# Shaping a nanobody against an ASCH domain protein

The target was an ASCH domain-containing protein from Exiguobacterium.

Target sequence: MLHNMGLYEEPFHSIQTGKKVIEIRLNDQKRQAIKVDDLIEFKNLSNGEQLTVRVTKRETFKDFQSLYEKISLEAIDCIGWSMPELLKSTYAIYLKEAEQQFGALALTIEIIE

Starting nanobody, numbered sequentially along the chain: DVQLVESGGGLVQAGGSLRLSCAASGFTFSNYAMYWGRQAPGKGREWVSGINKYGDSAAYASSVKGRFTISRDNAKNTLYLQMNNLKPEDTALYYCARLETFLSDPDVPLPLHWGQGTQVTVSS

Predicted structure:
């Protein structure tokens, strides 16, 4: 199945260059439809450029702290970030109530030529 | 405390140039993508340009593409905006901003921490 998602310029470039291989989202209803081997077409919201990835692994977590304790910071292009920084960054876009309701999602991805 | 202090604004004739600076303190500057925005009198704040944390990828609003150049010096904790071929419609208060997240979710508002701004006035 093909899914469409928008990305800001910086994360788009990180995926494009191979620095980011795990996409992190709230595990809301829309994201719950994403399965291993599905395709994601990312759109760069700044310039409309697209890239397609395949989901190779799907991991769910009760909260974002548990997610960051499990995954590599290198895999999300966050070498040197502290746990307080990661969480503050996460809660800048997600409410704690939404995290309690849906949980966190890590999608391991690979670029398709 | 996160601080973003813009400078380099002023009055300039149409067709002229200015270089804005943004001095950052209170955080690890090299961890964050940075933006320039502007607010003209009587209008909402508009995005002008953005640059990734490495400084190797940049984006521009269509109204400034080809005339403005964003850059950063991570050793000096400073963001720049080179503005060339200025037009009266570029008159605005210019702000730098830190992108508050490394995540992307276009279903939620883009979280930004804004500086105080520097005034740019372009006379015809």
């Amino acid at each position: 199945m093909l899914h469409n998602m928008g990305l800001y310029e910086e994360p788009f470039h990180s995926i494009q260059t191979g620095k980011k291989v795990i996409e992190i989202r709230l595990n809301d209803q829309k994201r719950q439809a994403i399965k291993v081997d599905d395709l994601i077409e990312f759109k760069n919201l700044s310039n409309g450029e697209q890239l397609t990835v395949r989901v190779t692994k799907r991991e769910t977590f009760k909260d974002f702290q548990s997610l960051y304790e499990k995954i590599s910071l290198e895999a999300i292009d966050c070498i040197g970030w502290s746990m307080p920084e990661l969480l503050k960054s996460t809660y800048a876009i997600y409410l704690k109530e939404a995290e309690q309701q849906f949980g966190a999602l890590a999608l391991t991805i690979e670029i398709i030529e | 405390d996160v601080q973003l202090v813009e400078s380099g604004g002023g009055l300039v004739q149409a067709g002229g140039s200015l270089r804005l600076s943004c001095a950052a303190s209170g955080f690890t500057f090299s961890n964050y993508a940075m933006y320039w925005g502007r607010q003209a009198p009587g209008k909402g704040r508009e995005w002008v340009s953005g640059i990734n944390k490495y400084g190797d990828s940049a984006a521009y609003a269509s109204s400034v593409k080809g005339r403005f150049t964003i850059s950063r010096d991570n050793a000096k904790n400073t963001l720049y905006l080179q503005m060339n071929n200025l037009k009266p419609e570029d008159t605005a208060l210019y702000y730098c901003a830190r992108l508050e997240t490394f995540l992307s979710d276009p279903d939620v508002p883009l979280p930004l921490h804004w500086g105080q701004g520097t005034q740019v006035t372009v006379s015809s």

Every structure and binding outcome here was computed rather than measured.

## The acidic patch and the aromatic pocket

With A33R in the binder's CDR1, the complex was predicted to form more readily. Alanine had only grazed target E10, whereas arginine lay against it and formed a salt bridge. Pairing with that negative charge probably outweighed losses elsewhere, including the hydrogen bond from binder Y32 to target E85. This variant became the working design.

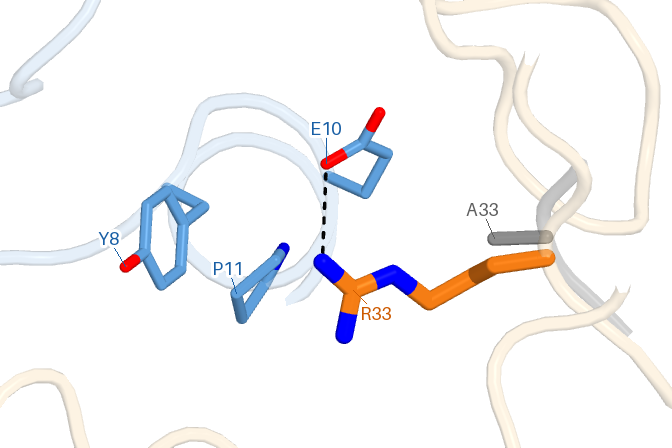
A33R with target Y8, E10 and P11, showing the old side chain in gray, the new one in orange and target residues in blue. The close-ups each come from a single predicted structure, whose polar contacts are dashed; the text counts only contacts that most of the models share.

Relative to the working design, A59Y+F102Y made a far poorer predicted binder. In CDR2, Y59 reached beyond target E9 to E10 and H13. In CDR3, F102 had nestled among target Y68, I76, C78, W81, L86 and S89; tyrosine kept most of that packing and added a hydrogen bond to Y68. The largely nonpolar pocket may dislike a hydroxyl, or Y59 may crowd its neighbors, but neither substitution was tested alone. Both were dropped.

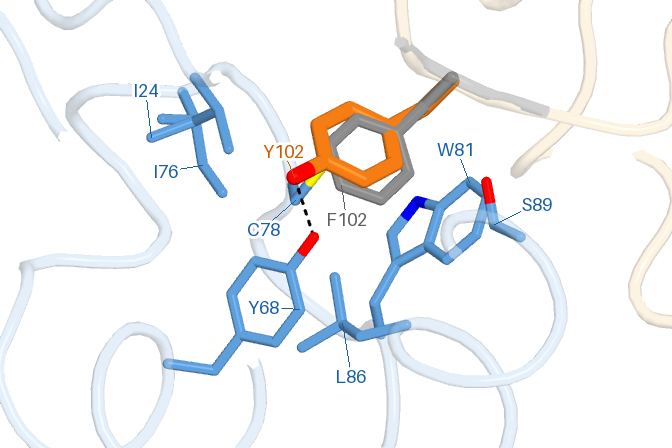
F102Y among target I24, Y68, I76, C78, W81, L86 and S89.

## The second half of CDR3

The L110P variant's modelled hold on the target was looser than the working design's. Leucine had rested against the ring of target Y8, which the shorter proline scarcely reached. Losing that nonpolar contact plausibly explains the decline, and the variant was set aside.

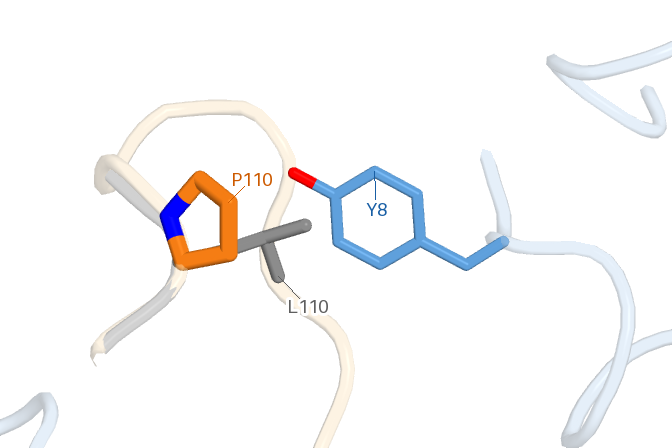
L110P beside target Y8.

The pair P106D+L110P was computed to be favorable for binding. Binder P106 had simply leaned on target G6, while aspartate hydrogen-bonded to the G6 backbone and formed salt bridges with target R25 and R31. This time, binder P110 did sit against target Y8. Since L110P alone had hurt, the gain probably came from placing an acid beside the target's basic residues. Both substitutions entered the working design.

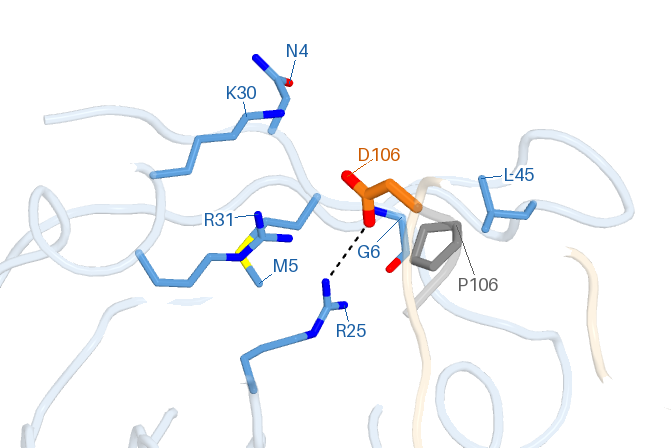
P106D with target residues including G6, R25, K30 and R31.

D105S left predicted affinity about unchanged. Aspartate had lain against target Y94, while serine only brushed target Y8, L45 and I93. The packing against Y94 therefore seemed to contribute little. The working design kept D105.

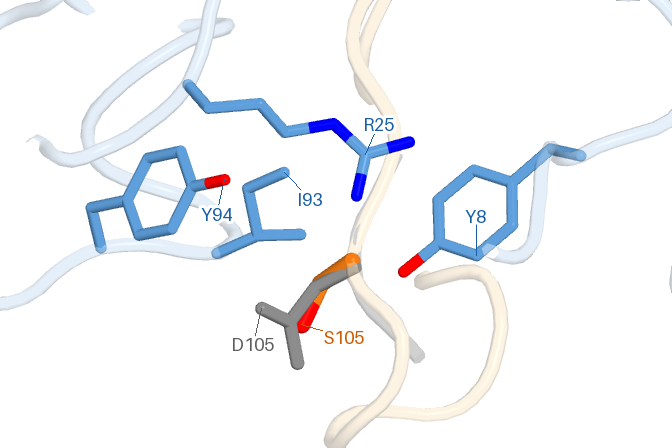
D105S with target Y8, R25, I93 and Y94.

After D107E, the complex was expected to form about as readily as before. Neither acid made a lasting contact with the target, so the extra length apparently had nothing to reach. Binder D106 lost its salt bridge to target R31 without evident cost. The substitution was not kept.

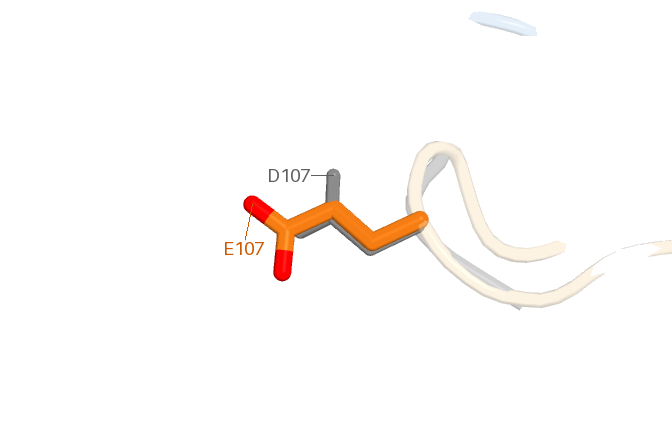
D107E, with no target residue near enough to draw.

## CDR2 and the middle of CDR3

S57M made the nanobody a much poorer binder in the prediction. This CDR2 serine had touched target H13, and methionine extended the contact to target E9. However, binder R33 lost its salt bridge to target E10, and binder K53 lost its backbone hydrogen bond to the same glutamate. A long nonpolar side chain may have disturbed this polar cluster, and S57 stayed.

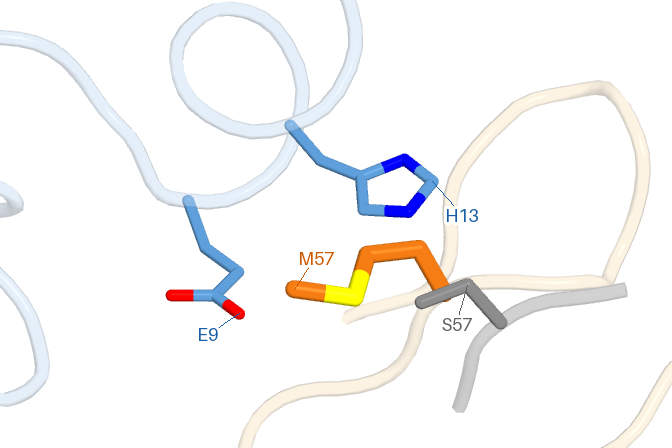
S57M beside target E9 and H13.

Judged against the working design, the D56M variant had a looser predicted grip and was discarded. Aspartate had only skimmed target H13, and methionine found no stable partner. The contacts do not explain this result.

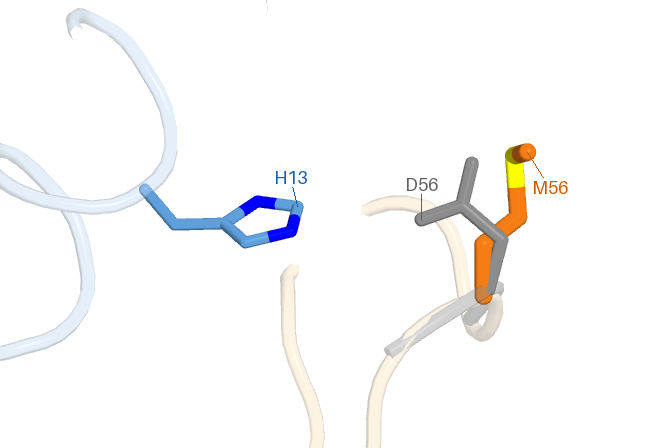
D56M near target H13.

The computed effect of S104W was strongly unfavorable for binding. This CDR3 serine had fitted against target L7 and Y8, hydrogen-bonding to the Y8 backbone and, through its own backbone, to target Y94. Tryptophan added contact with target P11 but lost those bonds, and its backbone bonded to target R25 instead. The bulky ring probably pushed the loop out of position. Serine was retained.

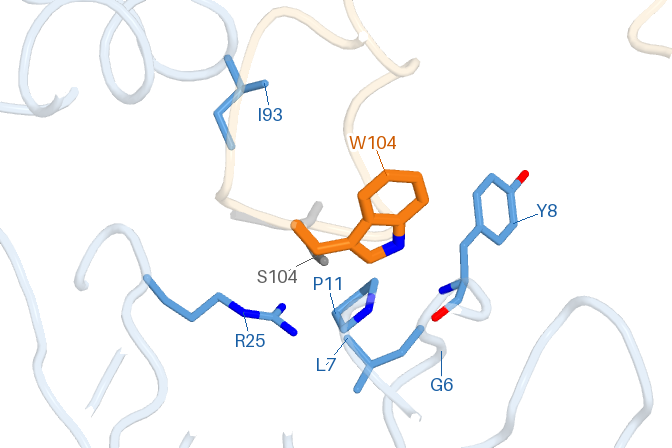
S104W with target residues including L7, Y8, P11 and R25.

## CDR1 and its neighboring loops

N31H raised predicted affinity. Asparagine had hydrogen-bonded to target W81 and E85 while resting on W81. Histidine preserved all of that and also pressed against E85. Its compact, polar ring seemed to offer more packing surface without sacrificing hydrogen bonds, and H31 joined the working design.

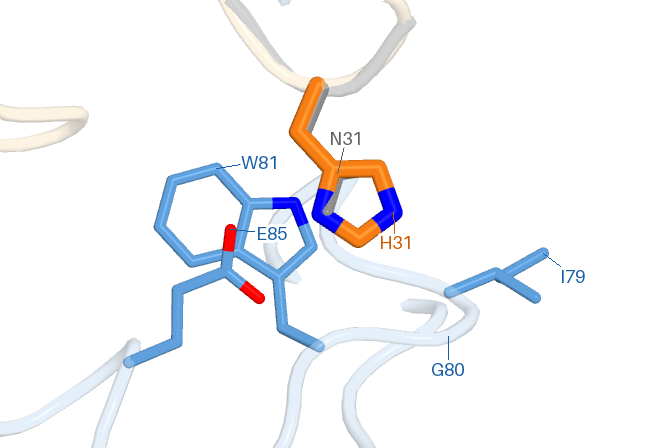
N31H with target I79, G80, W81 and E85.

With R33P, the modelled complex formed less readily. In the working design, arginine formed salt bridges with target E9 and E10, whereas proline merely touched E10. The loss of charge pairing was the likely cause, although binder H31 also lost its hydrogen bond to target W81. R33 stayed.

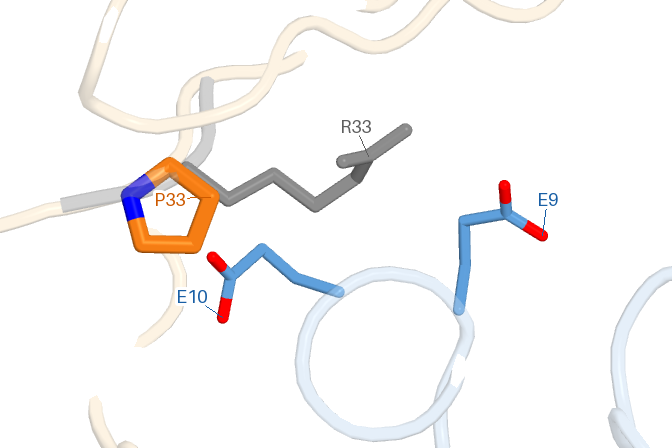
R33P beside target E9 and E10.

Compared with the working design, R33H+P110L gave a poorer predicted binder and was not adopted. Histidine, shorter than arginine and mostly uncharged, touched target E10 but formed no salt bridges. Binder Y35 picked up a hydrogen bond to E10, and the restored L110 met target Y8 as proline had. The missing charge is a reasonable suspect, though this pair cannot separate the two effects.

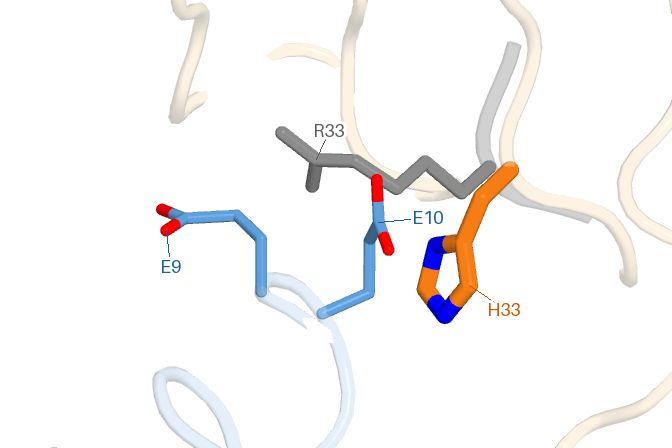
R33H beside target E9 and E10.

The Y54T+P110V variant's computed hold was looser. In CDR2, Y54 had lain against target K19 and D77 and hydrogen-bonded to D77, while threonine made no lasting contact. Binder V110 maintained the contact with target Y8. Losing the tyrosine's reach may have been the cost, but a contribution from valine cannot be excluded. Neither substitution was carried forward.

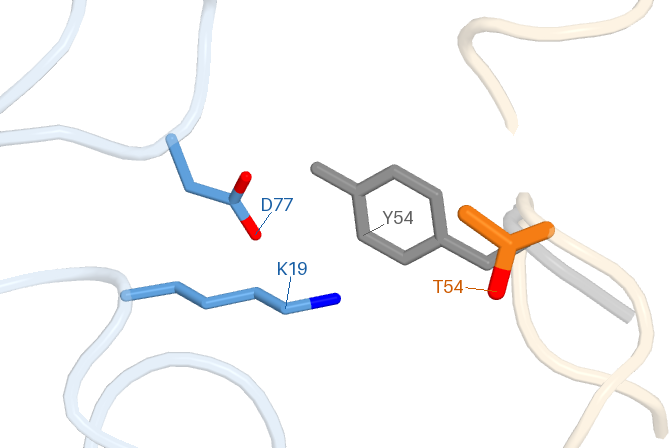
Y54T with target K19 and D77.

## The CDR3 core and the CDR1 rim

L103Y came out as strongly unfavorable for predicted binding. Leucine had sat among target I24, T90 and Y94. Tyrosine gave up Y94, reached target S89 and hydrogen-bonded to target Y68, while neighboring binder F102 lost contact with target I76. The larger ring may have intruded on the pocket occupied by F102, so that a new hydrogen bond came at the price of a worse fit. L103 remained.

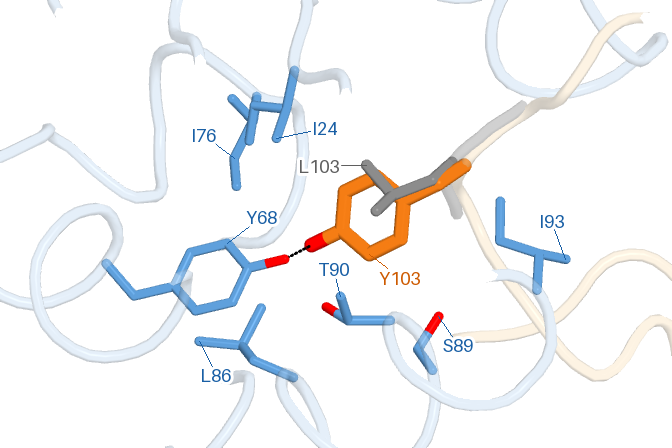
L103Y among target residues including I24, Y68, I76, S89 and T90.

H31Y sharply lowered modelled affinity. Tyrosine still lay against target W81 and E85, but it traded histidine's hydrogen bonds to them for a bond to the backbone of target G80. Next door, binder Y32 lost its hold on E85. This site apparently suited the shorter polar reach of histidine or asparagine, and H31 was kept.

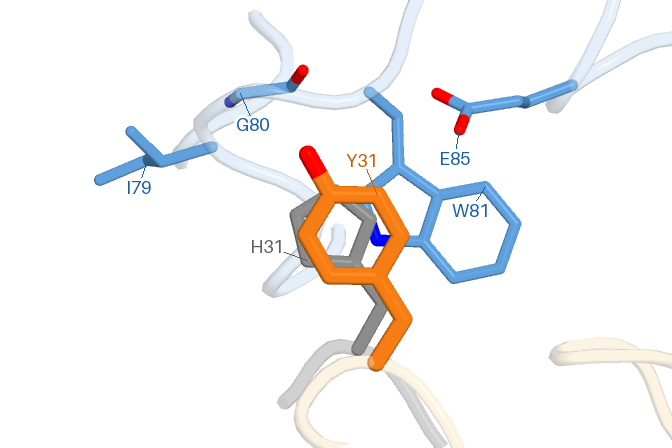
H31Y with target I79, G80, W81 and E85.

Upon S104R, the complex was predicted to form far less readily. Arginine stayed against target L7 and Y8 but lost serine's hydrogen bonds to the Y8 backbone and target Y94. As with tryptophan, its backbone bonded to target R25 instead, and binder R33 lost its salt bridge to target E9. Excess size was again a plausible cause, and the variant was dropped.

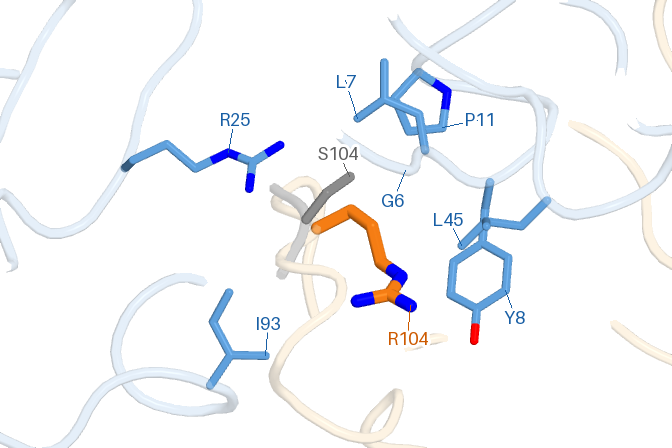
S104R with target residues including L7, Y8, P11 and R25.

S104M made a far poorer predicted binder than the working design. Methionine touched target Y8 and P11, lost target L7, and showed the same exchange of hydrogen bonds. Aromatic, charged and flexible nonpolar replacements had now all fared badly, suggesting that serine's small size and hydroxyl were what mattered. S104 stayed.

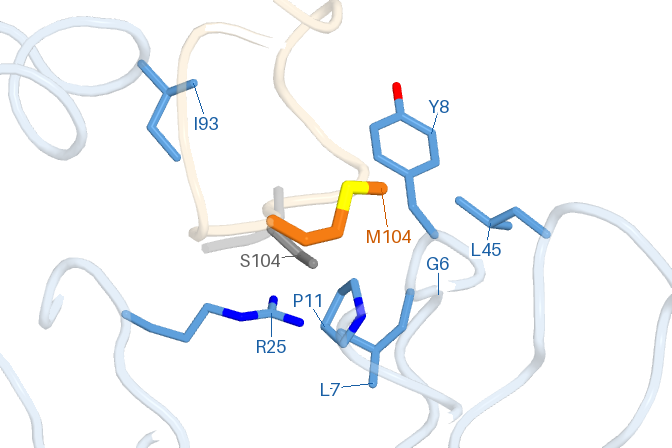
S104M with target residues including L7, Y8, P11 and R25.

## Around target E10

The N52V variant's expected grip was looser than the working design's. This CDR2 asparagine had only brushed target E10 and H13. Valine settled against H13, while binder S57 lost its hydrogen bond to that histidine. Swapping a polar interaction for a nonpolar one may have been a poor trade, and N52 was retained.

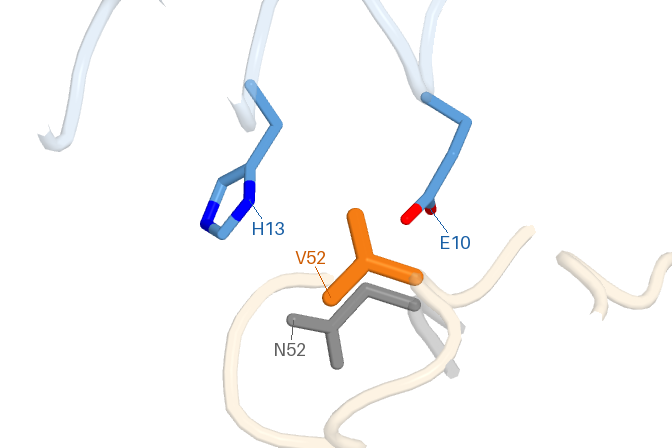
N52V beside target E10 and H13.

The effect of L99I in CDR3 was unfavorable for computed binding. Leucine had grazed target E10, and isoleucine had no consistent target contact. Binder R33 lost its salt bridge to E10, binder K53 its backbone hydrogen bond to E10, and binder H31 its hydrogen bond to target W81. Branching closer to the backbone may have shifted the surrounding loops. The working design kept L99.

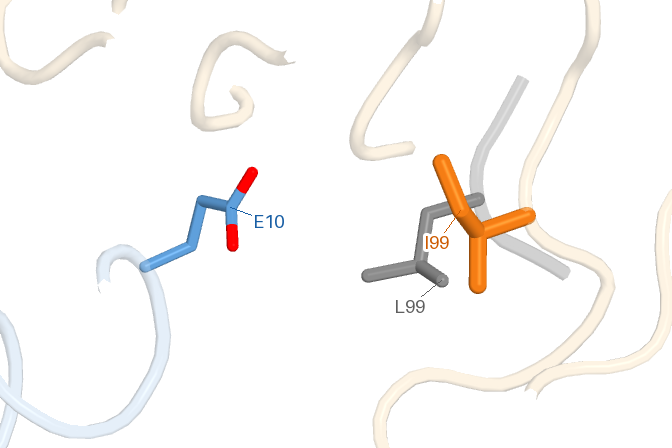
L99I near target E10.

## The whole interface

The best design overall carried N31H+A33R+P106D+L110P and was predicted to bind far better than the starting nanobody, with a confidently modelled interface.

Final sequence: DVQLVESGGGLVQAGGSLRLSCAASGFTFSHYRMYWGRQAPGKGREWVSGINKYGDSAAYASSVKGRFTISRDNAKNTLYLQMNNLKPEDTALYYCARLETFLSDDDVPPPLHWGQGTQVTVSS

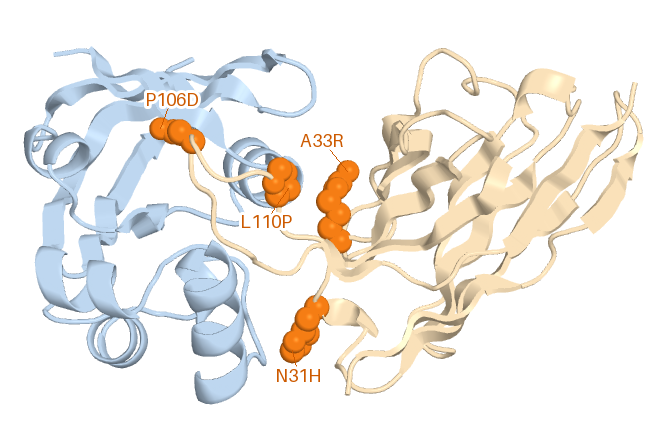
The final complex, with the target in pale blue, the binder in pale orange and side chains that differ from the start as orange spheres.

The predictions favored a binder that matched two oppositely charged patches on the target. A long, positive arginine at binder position 33 paired with target E9 and E10, while an aspartate at 106 met target R25, K30 and R31. At binder position 31, the preferred residue was histidine, which both packed against and hydrogen-bonded to target W81 and E85.

The favored CDR3 core had F102 in the pocket around target Y68, I76, W81 and L86, an aliphatic L103 against target I24, T90 and Y94, and a small S104 bonded to the backbone of target Y8. In CDR2, K53 and Y54 engaged target D77, and a small, polar S57 suited target H13. Binder P110 rested on target Y8, but it improved on the working design only in company with D106. Binder positions 105 and 107 tolerated the modest changes tried.

The predictions argued against bulk at binder position 104, tyrosine at 31 or 103, nonpolar replacements at 52, 56 or 57, isoleucine at 99, and removing the charge at 33. Extra contact often came with a poorer outcome when existing interactions were displaced. What they favored was complementary charge around a snug core, with side chains sized to leave their neighbors in place.